User: The target is a YbaB/EbfC family nucleoid-associated protein from Microbacterium, possibly just one domain of it, and the binder is a nanobody.

Target sequence: MPMTLETDTLAALEAARTRVREQTERARTAARDAARMSEDVRTLTRTAHSPGGEVSVTAQASGVVEGVELSPRAREWDVAALSRLLTDTIREAQRSASYAAVERMTDSLGDGSPLVADIRDRVAAQYGTDPRTELR

Starting nanobody: EVQLVESGGGLVQPGGSLRLSCAASDYTDNLYTAGWYRQAPGKGREFVAAISSFGSTRYADSVKGRFTISRDNSKNTVYLQMNSLRAEDTAVYYCAAKPYTNRDTVYWGQGTQVTVSS

Folding the sequences together gives this model.
Amino acid sequence: MPMTLETDTLAALEAARTRVREQTERARTAARDAARMSEDVRTLTRTAHSPGGEVSVTAQASGVVEGVELSPRAREWDVAALSRLLTDTIREAQRSASYAAVERMTDSLGDGSPLVADIRDRVAAQYGTDPRTELR
Amino acid sequence: EVQLVESGGGLVQPGGSLRLSCAASDYTDNLYTAGWYRQAPGKGREFVAAISSFGSTRYADSVKGRFTISRDNSKNTVYLQMNSLRAEDTAVYYCAAKPYTNRDTVYWGQGTQVTVSS
Repeated sequence: MPMTLETDTLAALEAARTRVREQTERARTAARDAARMSEDVRTLTRTAHSPGGEVSVTAQASGVVEGVELSPRAREWDVAALSRLLTDTIREAQRSASYAAVERMTDSLGDGSPLVADIRDRVAAQYGTDPRTELR
Repeated sequence: EVQLVESGGGLVQPGGSLRLSCAASDYTDNLYTAGWYRQAPGKGREFVAAISSFGSTRYADSVKGRFTISRDNSKNTVYLQMNSLRAEDTAVYYCAAKPYTNRDTVYWGQGTQVTVSS
């Protein structure tokens, strides 16, 4: 079917404009999903309990401590020892929340995602070595 | 002061299993860190495994996959499950711990003999 050069050019231009529009909309959707994901993982919380139940700490994956609760058994502890236990319980809550955030991102983005791998590596670097397993 | 008492050592054939126990006899709701070292004849004392109050663990490369450290905080007791034992695991095994009341000091048990012999 013969078409004019002008008609062929206009059709090609319209097809290119449609492709750009579709790519732009996919990028906007991905950006909104990433922003929602970032907020979801930042506000994830976990509660850690000391082994004897003396201390409970709730922390966000961001590191924000939302709360600390002490039971009456905490009164039985030497203050310096209780301070160390509280510090350990805070770290445990933060660690637990951080790994929960990685799990949430893995579920949403897939285990093969480069973003998930990068965040997993960062969390492992921060929490992978526990100084509480050092004897000497 | 923390006193540590090991038990569970003995003679076992290669490929066998033993479970060591370490009880803190007169003290405390929690140990900050607890673990096991071993010393073979003519060698220095070497790290085997450690566990935190929250259950985090660390192992020497030579025992990974064969040994499992665990603890029961209600009994203030630490365990070492040793599977797939080899002749080179023959040693005196020492319990070591740091309590929350003095985490700068390592307390040691008296040791328990493990012998792996065909």

Where is the site?

Reply: It spans a target helix bearing R84, L85, D88, T89 and E92, nearby P51 and W77, and the tail from T129 to R136. Numbering is sequential along each chain, with no antibody scheme. All structures and outcomes here are computed, not measured. Each round is compared with the reference, the best design so far.

User: Round 1 is G35→F in CDR1. What happens to this glycine, which grazes target L135?

Reply: The variant ranks far lower and has no reliable pose. A phenyl ring probably cannot fit where there was no side chain.

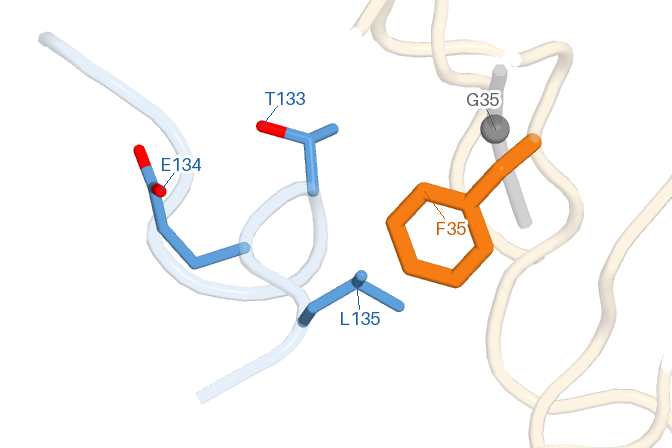
G35→F near target T133, E134 and L135, with the old side chain gray, the new one orange and target residues blue. In every panel, a dashed line is a polar contact in that particular model; the description keeps to bonds found in a majority of the models.

User: Round 2 pairs A96→F with Y100→N in CDR3. A96 touches target L135. Y100 lies against target W77, R84, L85 and D88, hydrogen bonding to D88 and, through its backbone, to R84.

Reply: Predicted affinity decreases sharply, and the placement is uncertain. Losing the tyrosine's broad surface or crowding target L135 could each be responsible.

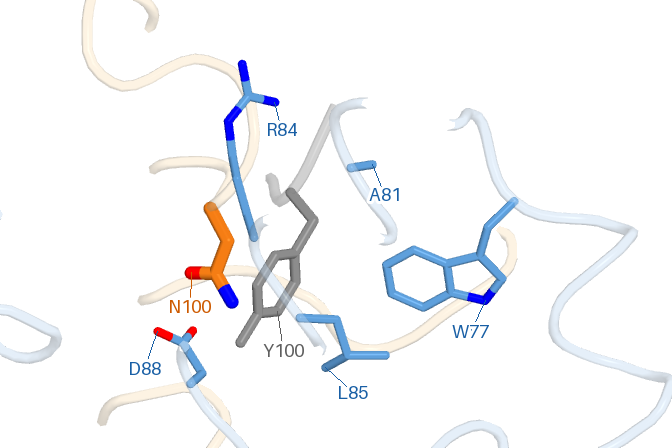
Y100→N, overlaid on the reference pose, with target W77, R84, L85 and D88.

User: Round 3 combines A34→I in CDR1 with S56→G in CDR2. A34 brushes target L135, and S56 hydrogen bonds to target D130.

Reply: This is a poorer predicted binder, without a dependable pose. Glycine lacks the bonding hydroxyl and isoleucine adds bulk, but their effects cannot be separated.

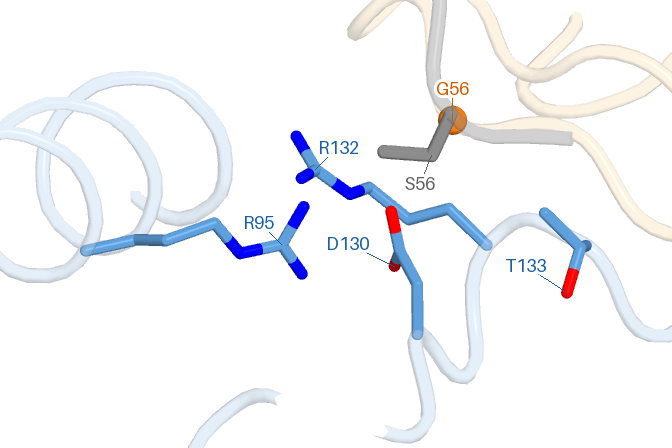
S56→G, overlaid on the reference pose, with target D130, R132 and T133.

User: Round 4 makes D29→S in CDR1 and S56→T. D29 forms a salt bridge with target R73 but sits near the like-charged target E54. S56 has its bond to target D130.

Reply: The predicted effect is positive, and the pair enters the reference. S29 touches target P51, which binder N73 leaves. T56 keeps the D130 bond and also reaches target T133. Relieved repulsion or the added methyl may help, though neither is tested alone.

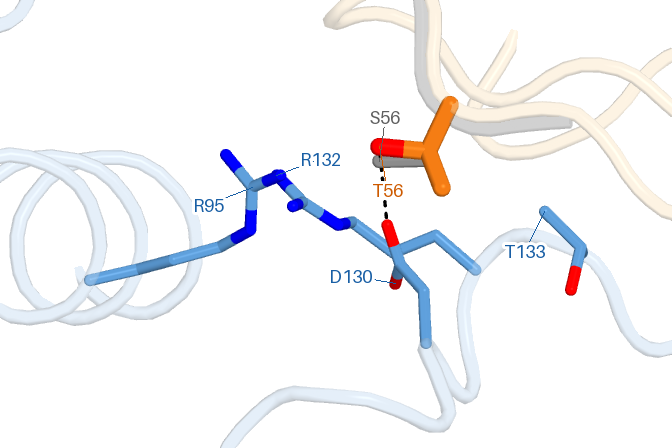
S56→T with target D130, R132 and T133.

User: Round 5 is S52→N in CDR2, where serine rests against target R132.

Reply: It ranks about the same, so the reference stays. N52 keeps that contact and hydrogen bonds to target D130, but binder T56 loses its hold on D130. Contact with target P51 passes from binder F54 to S53. These trades seem to cancel.

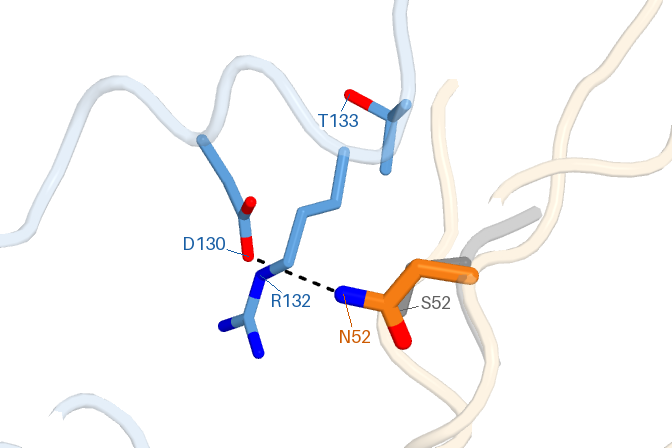
S52→N with target D130, R132 and T133.

User: Round 6 is N30→D in CDR1. The asparagine leans on target W77.

Reply: Predicted affinity decreases steeply, and no trustworthy pose emerges. The shape hardly changes, so charge is the likely cause: a carboxylate may be unwelcome beside the tryptophan and near target E54.

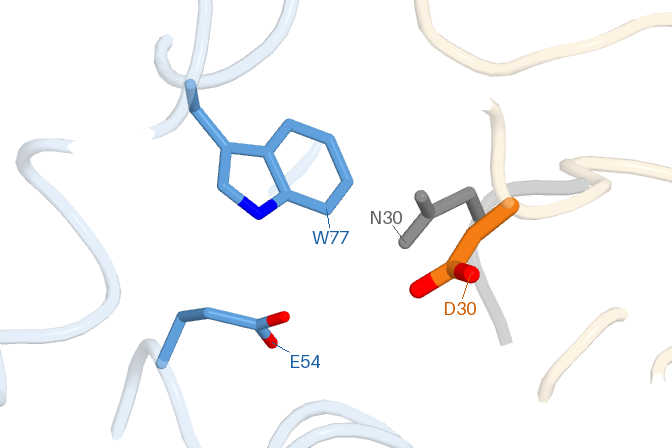
N30→D, overlaid on the reference pose, with target E54 and W77.

User: Round 7 is T56→E. The threonine bonds to target D130 and touches T133.

Reply: The result is a much poorer predicted binder. E56 gains a salt bridge with target R95, but it sits against D130 without the hydrogen bond, and binder Y37 loses target R136. Placing two acids together probably costs more than the bridge returns.

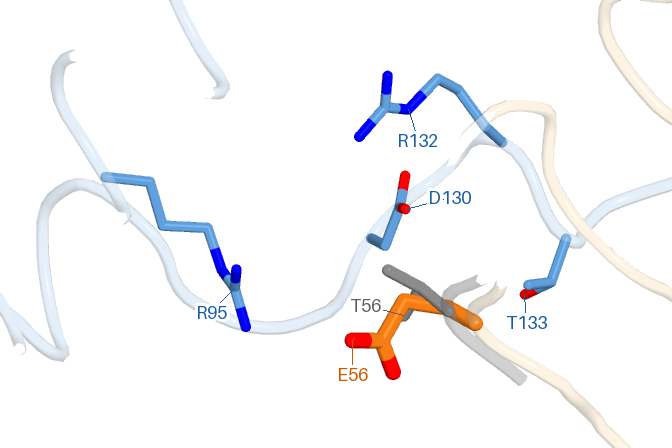
T56→E with target R95, D130 and T133.

User: Round 8 is T57→S in CDR2, a residue that only skims target T133.

Reply: The predicted effect is negligible, and the mutation is not kept. Serine skims T133 too, suggesting the methyl matters little. Binder N30 loses target W77 without an evident penalty.

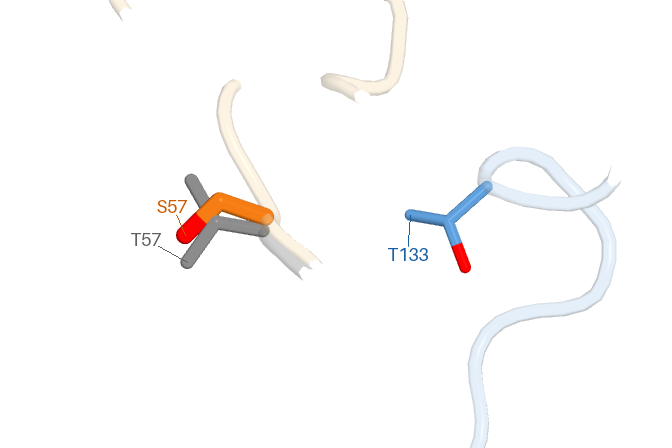
T57→S beside target T133.

User: Round 9 is V106→F in CDR3. The valine has no consistent target contact.

Reply: That design ranks lower. F106 reaches target L135 and R136, while binder T33 loses some contact with target R132 and T133. The ring may gain the tail's end by disturbing the stretch before it.

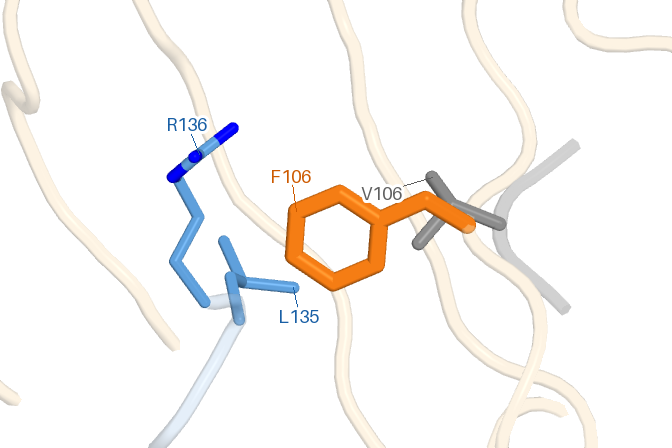
V106→F with target L135 and R136.

User: Round 10 is S52→Q, replacing the serine against target R132.

Reply: The predicted effect is negative. Q52 touches target R132 and T133, and binder S53 gains target P51. However, binder Y37 loses target R136, A50 loses target T133, and T56 loses its bond to target D130. Glutamine, longer than asparagine, may nudge the tail aside.

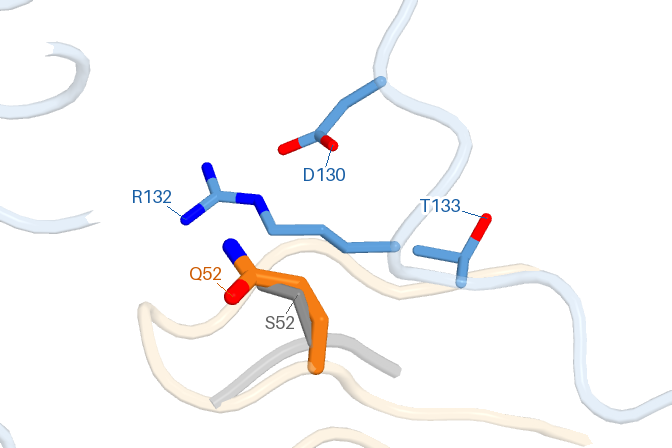
S52→Q with target D130, R132 and T133.

User: Round 11 is Y32→W in CDR1, where tyrosine lies against target R132.

Reply: It ranks far lower, with no well-defined pose. The larger indole may not fit, or the tyrosine hydroxyl may matter.

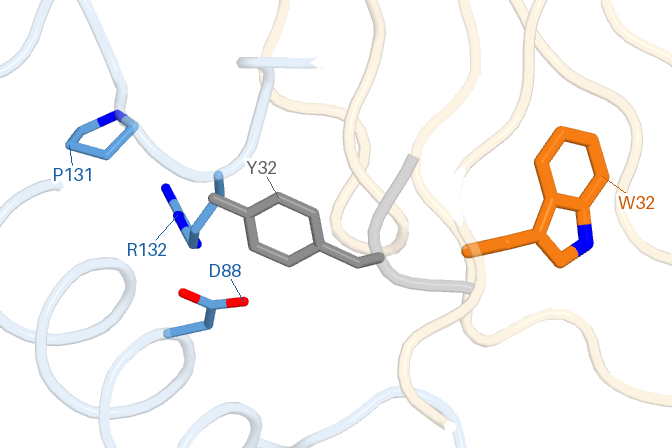
Y32→W with target D88, P131 and R132.

User: Round 12 is G35→L, at the glycine just within reach of target L135.

Reply: Predicted affinity decreases greatly, and the pose is unresolved. Leucine fares like phenylalanine, suggesting there is little room here, either beneath the tail or within the nanobody's fold.

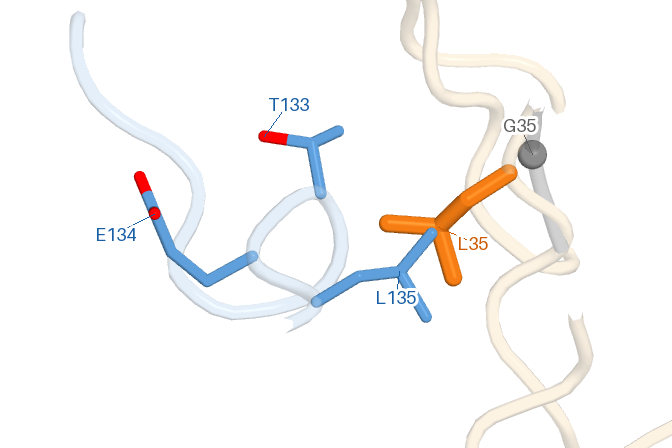
G35→L, overlaid on the reference pose, with target T133, E134 and L135.

User: Round 13 joins A50→S in CDR2 with T101→W in CDR3. A50 contacts target T133, and T101 lightly brushes target A81 and R84.

Reply: Together they give a far poorer predicted binder that cannot be placed reliably. Either a hydroxyl at a snug contact or a large ring beside the helix could be the cause.

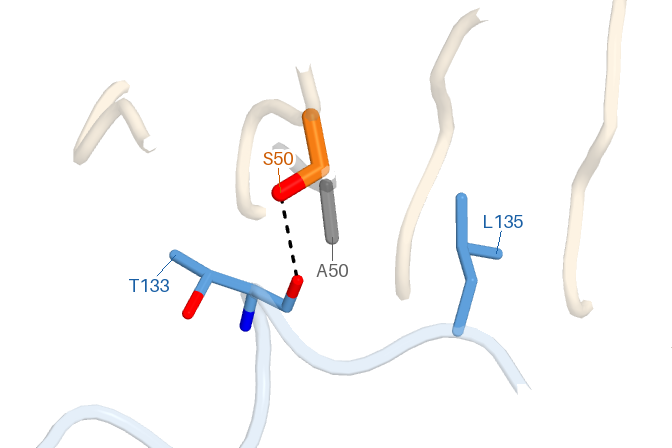
A50→S with target T133 and L135.

User: Round 14 is K98→M in CDR3. The lysine hydrogen bonds to the backbone of target E134 and lies along L135.

Reply: The predicted effect is strongly negative, leaving no credible pose. Methionine offers a similar nonpolar stalk but no charged amine, so that group probably secures the tail.

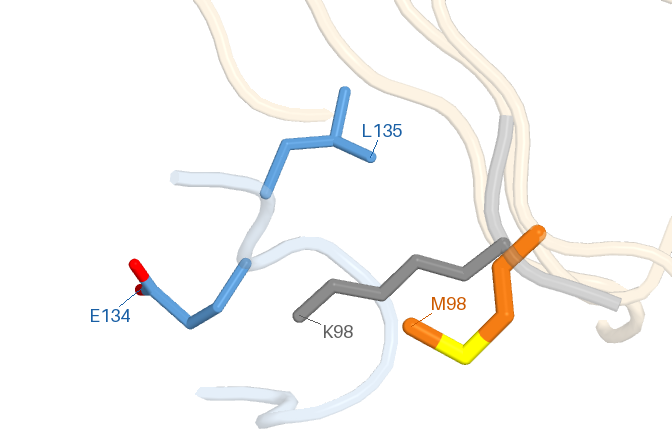
K98→M, overlaid on the reference pose, with target E134 and L135.

User: Round 15 is N102→V in CDR3, at the fringe of target R84.

Reply: Predicted affinity is essentially unchanged, and the reference stands. Valine stays at that fringe, yet the pose shifts. Binder Y32 swaps target R132 for a hydrogen bond and contact with E134. Binder T33 gains target P131 but loses its bond to R132's backbone, and S29 leaves target P51. The local contacts do not explain this shift.

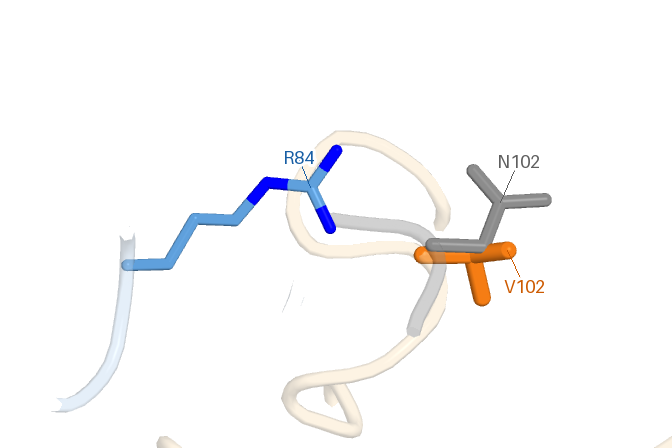
N102→V beside target R84.

User: Round 16 is T33→V in CDR1. The threonine hydrogen bonds to the backbone of target R132 and touches R132, T133 and L135.

Reply: This is a better predicted binder and becomes the reference. V33 nestles against target P131, E134 and L135. Binder A96 gains contact with L135, while Y37 loses target R136. Replacing hydroxyl with methyl removes the bond but apparently suits a different seating of the tail, with proline and leucine against the valine.

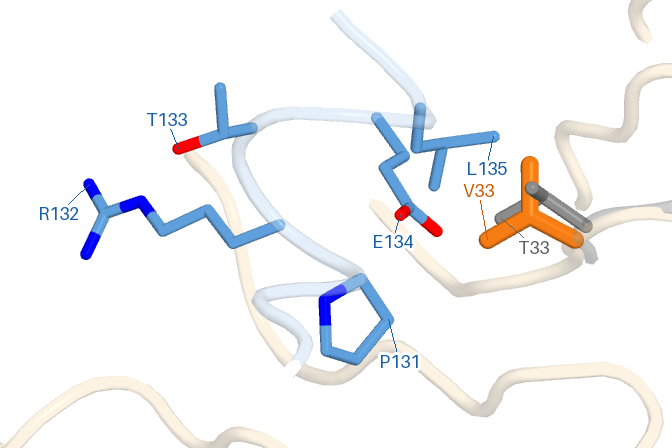
T33→V with target P131, R132, T133, E134 and L135.

User: Round 17 tries S52→N on this reference, where the serine only grazes target P131.

Reply: Predicted affinity increases, and the mutation is kept. N52 lightly touches target T129, P131 and E134. Binder S53 gains target P51, while F54 loses target S50 and P51. Such faint contacts hardly explain the gain. Since the same mutation is neutral alongside T33, its value seems to depend on V33 and how the tail sits.

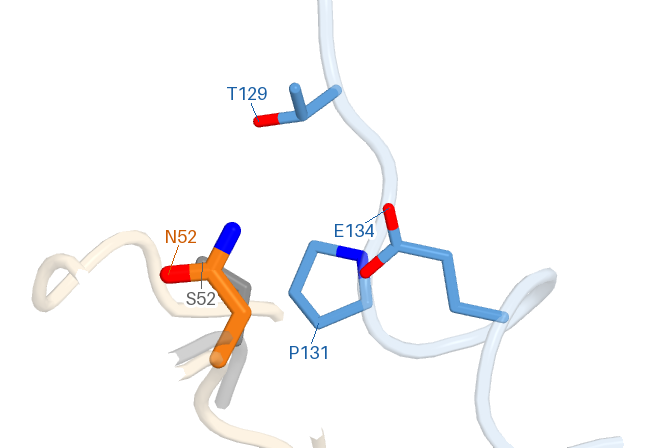
S52→N with target T129, P131 and E134.

User: Which design is best overall?

Reply: The one carrying D29→S, T33→V, S52→N and S56→T. It ranks far higher than the start, and its predicted interface is moderately confident.

Final nanobody: EVQLVESGGGLVQPGGSLRLSCAASDYTSNLYVAGWYRQAPGKGREFVAAINSFGTTRYADSVKGRFTISRDNSKNTVYLQMNSLRAEDTAVYYCAAKPYTNRDTVYWGQGTQVTVSS

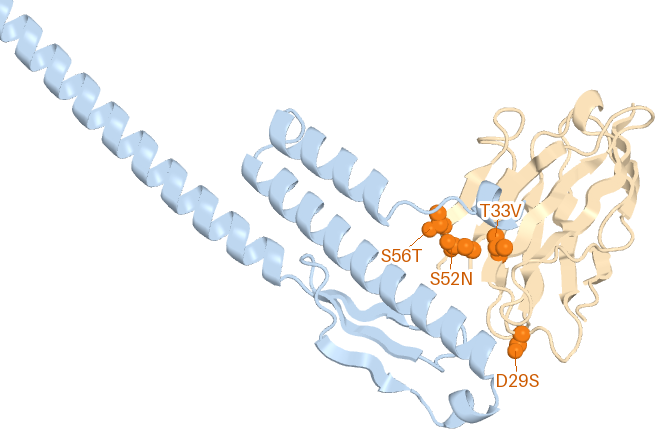
The whole final complex, with the target pale blue, the binder pale orange and side chains that differ from the start as orange spheres.

User: What does this target want from a binder?

Reply: The predictions favor aromatic side chains on its helix. Binder Y100 covers target W77, R84, L85 and D88, and F54 covers target D88, T89 and E92. Binder R103 adds a salt bridge to target D88, and neutral N30 meets target W77. Of these, only position 30 is tested alone.

For the tail, they favor compact nonpolar surfaces edged by hydrogen bond donors. Binder V33, A50 and T56 meet target P131, while V33, Y37 and A96 meet target L135. Binder Y32 lies against target E134, and K98 bonds to the backbone of target E134 and R136. Binder R58 bonds to target T129's backbone and forms a salt bridge with D130. Asparagine is favored at binder position 52 once V33 is present, and serine at 29 together with threonine at 56.

On the binder, the predictions argue against acids at 30 and 56, bulk at 35, tryptophan at 32, glutamine at 52, phenylalanine at 106 and losing the amine at 98. An added contact is no advantage in these models when it appears to unsettle the target's tail.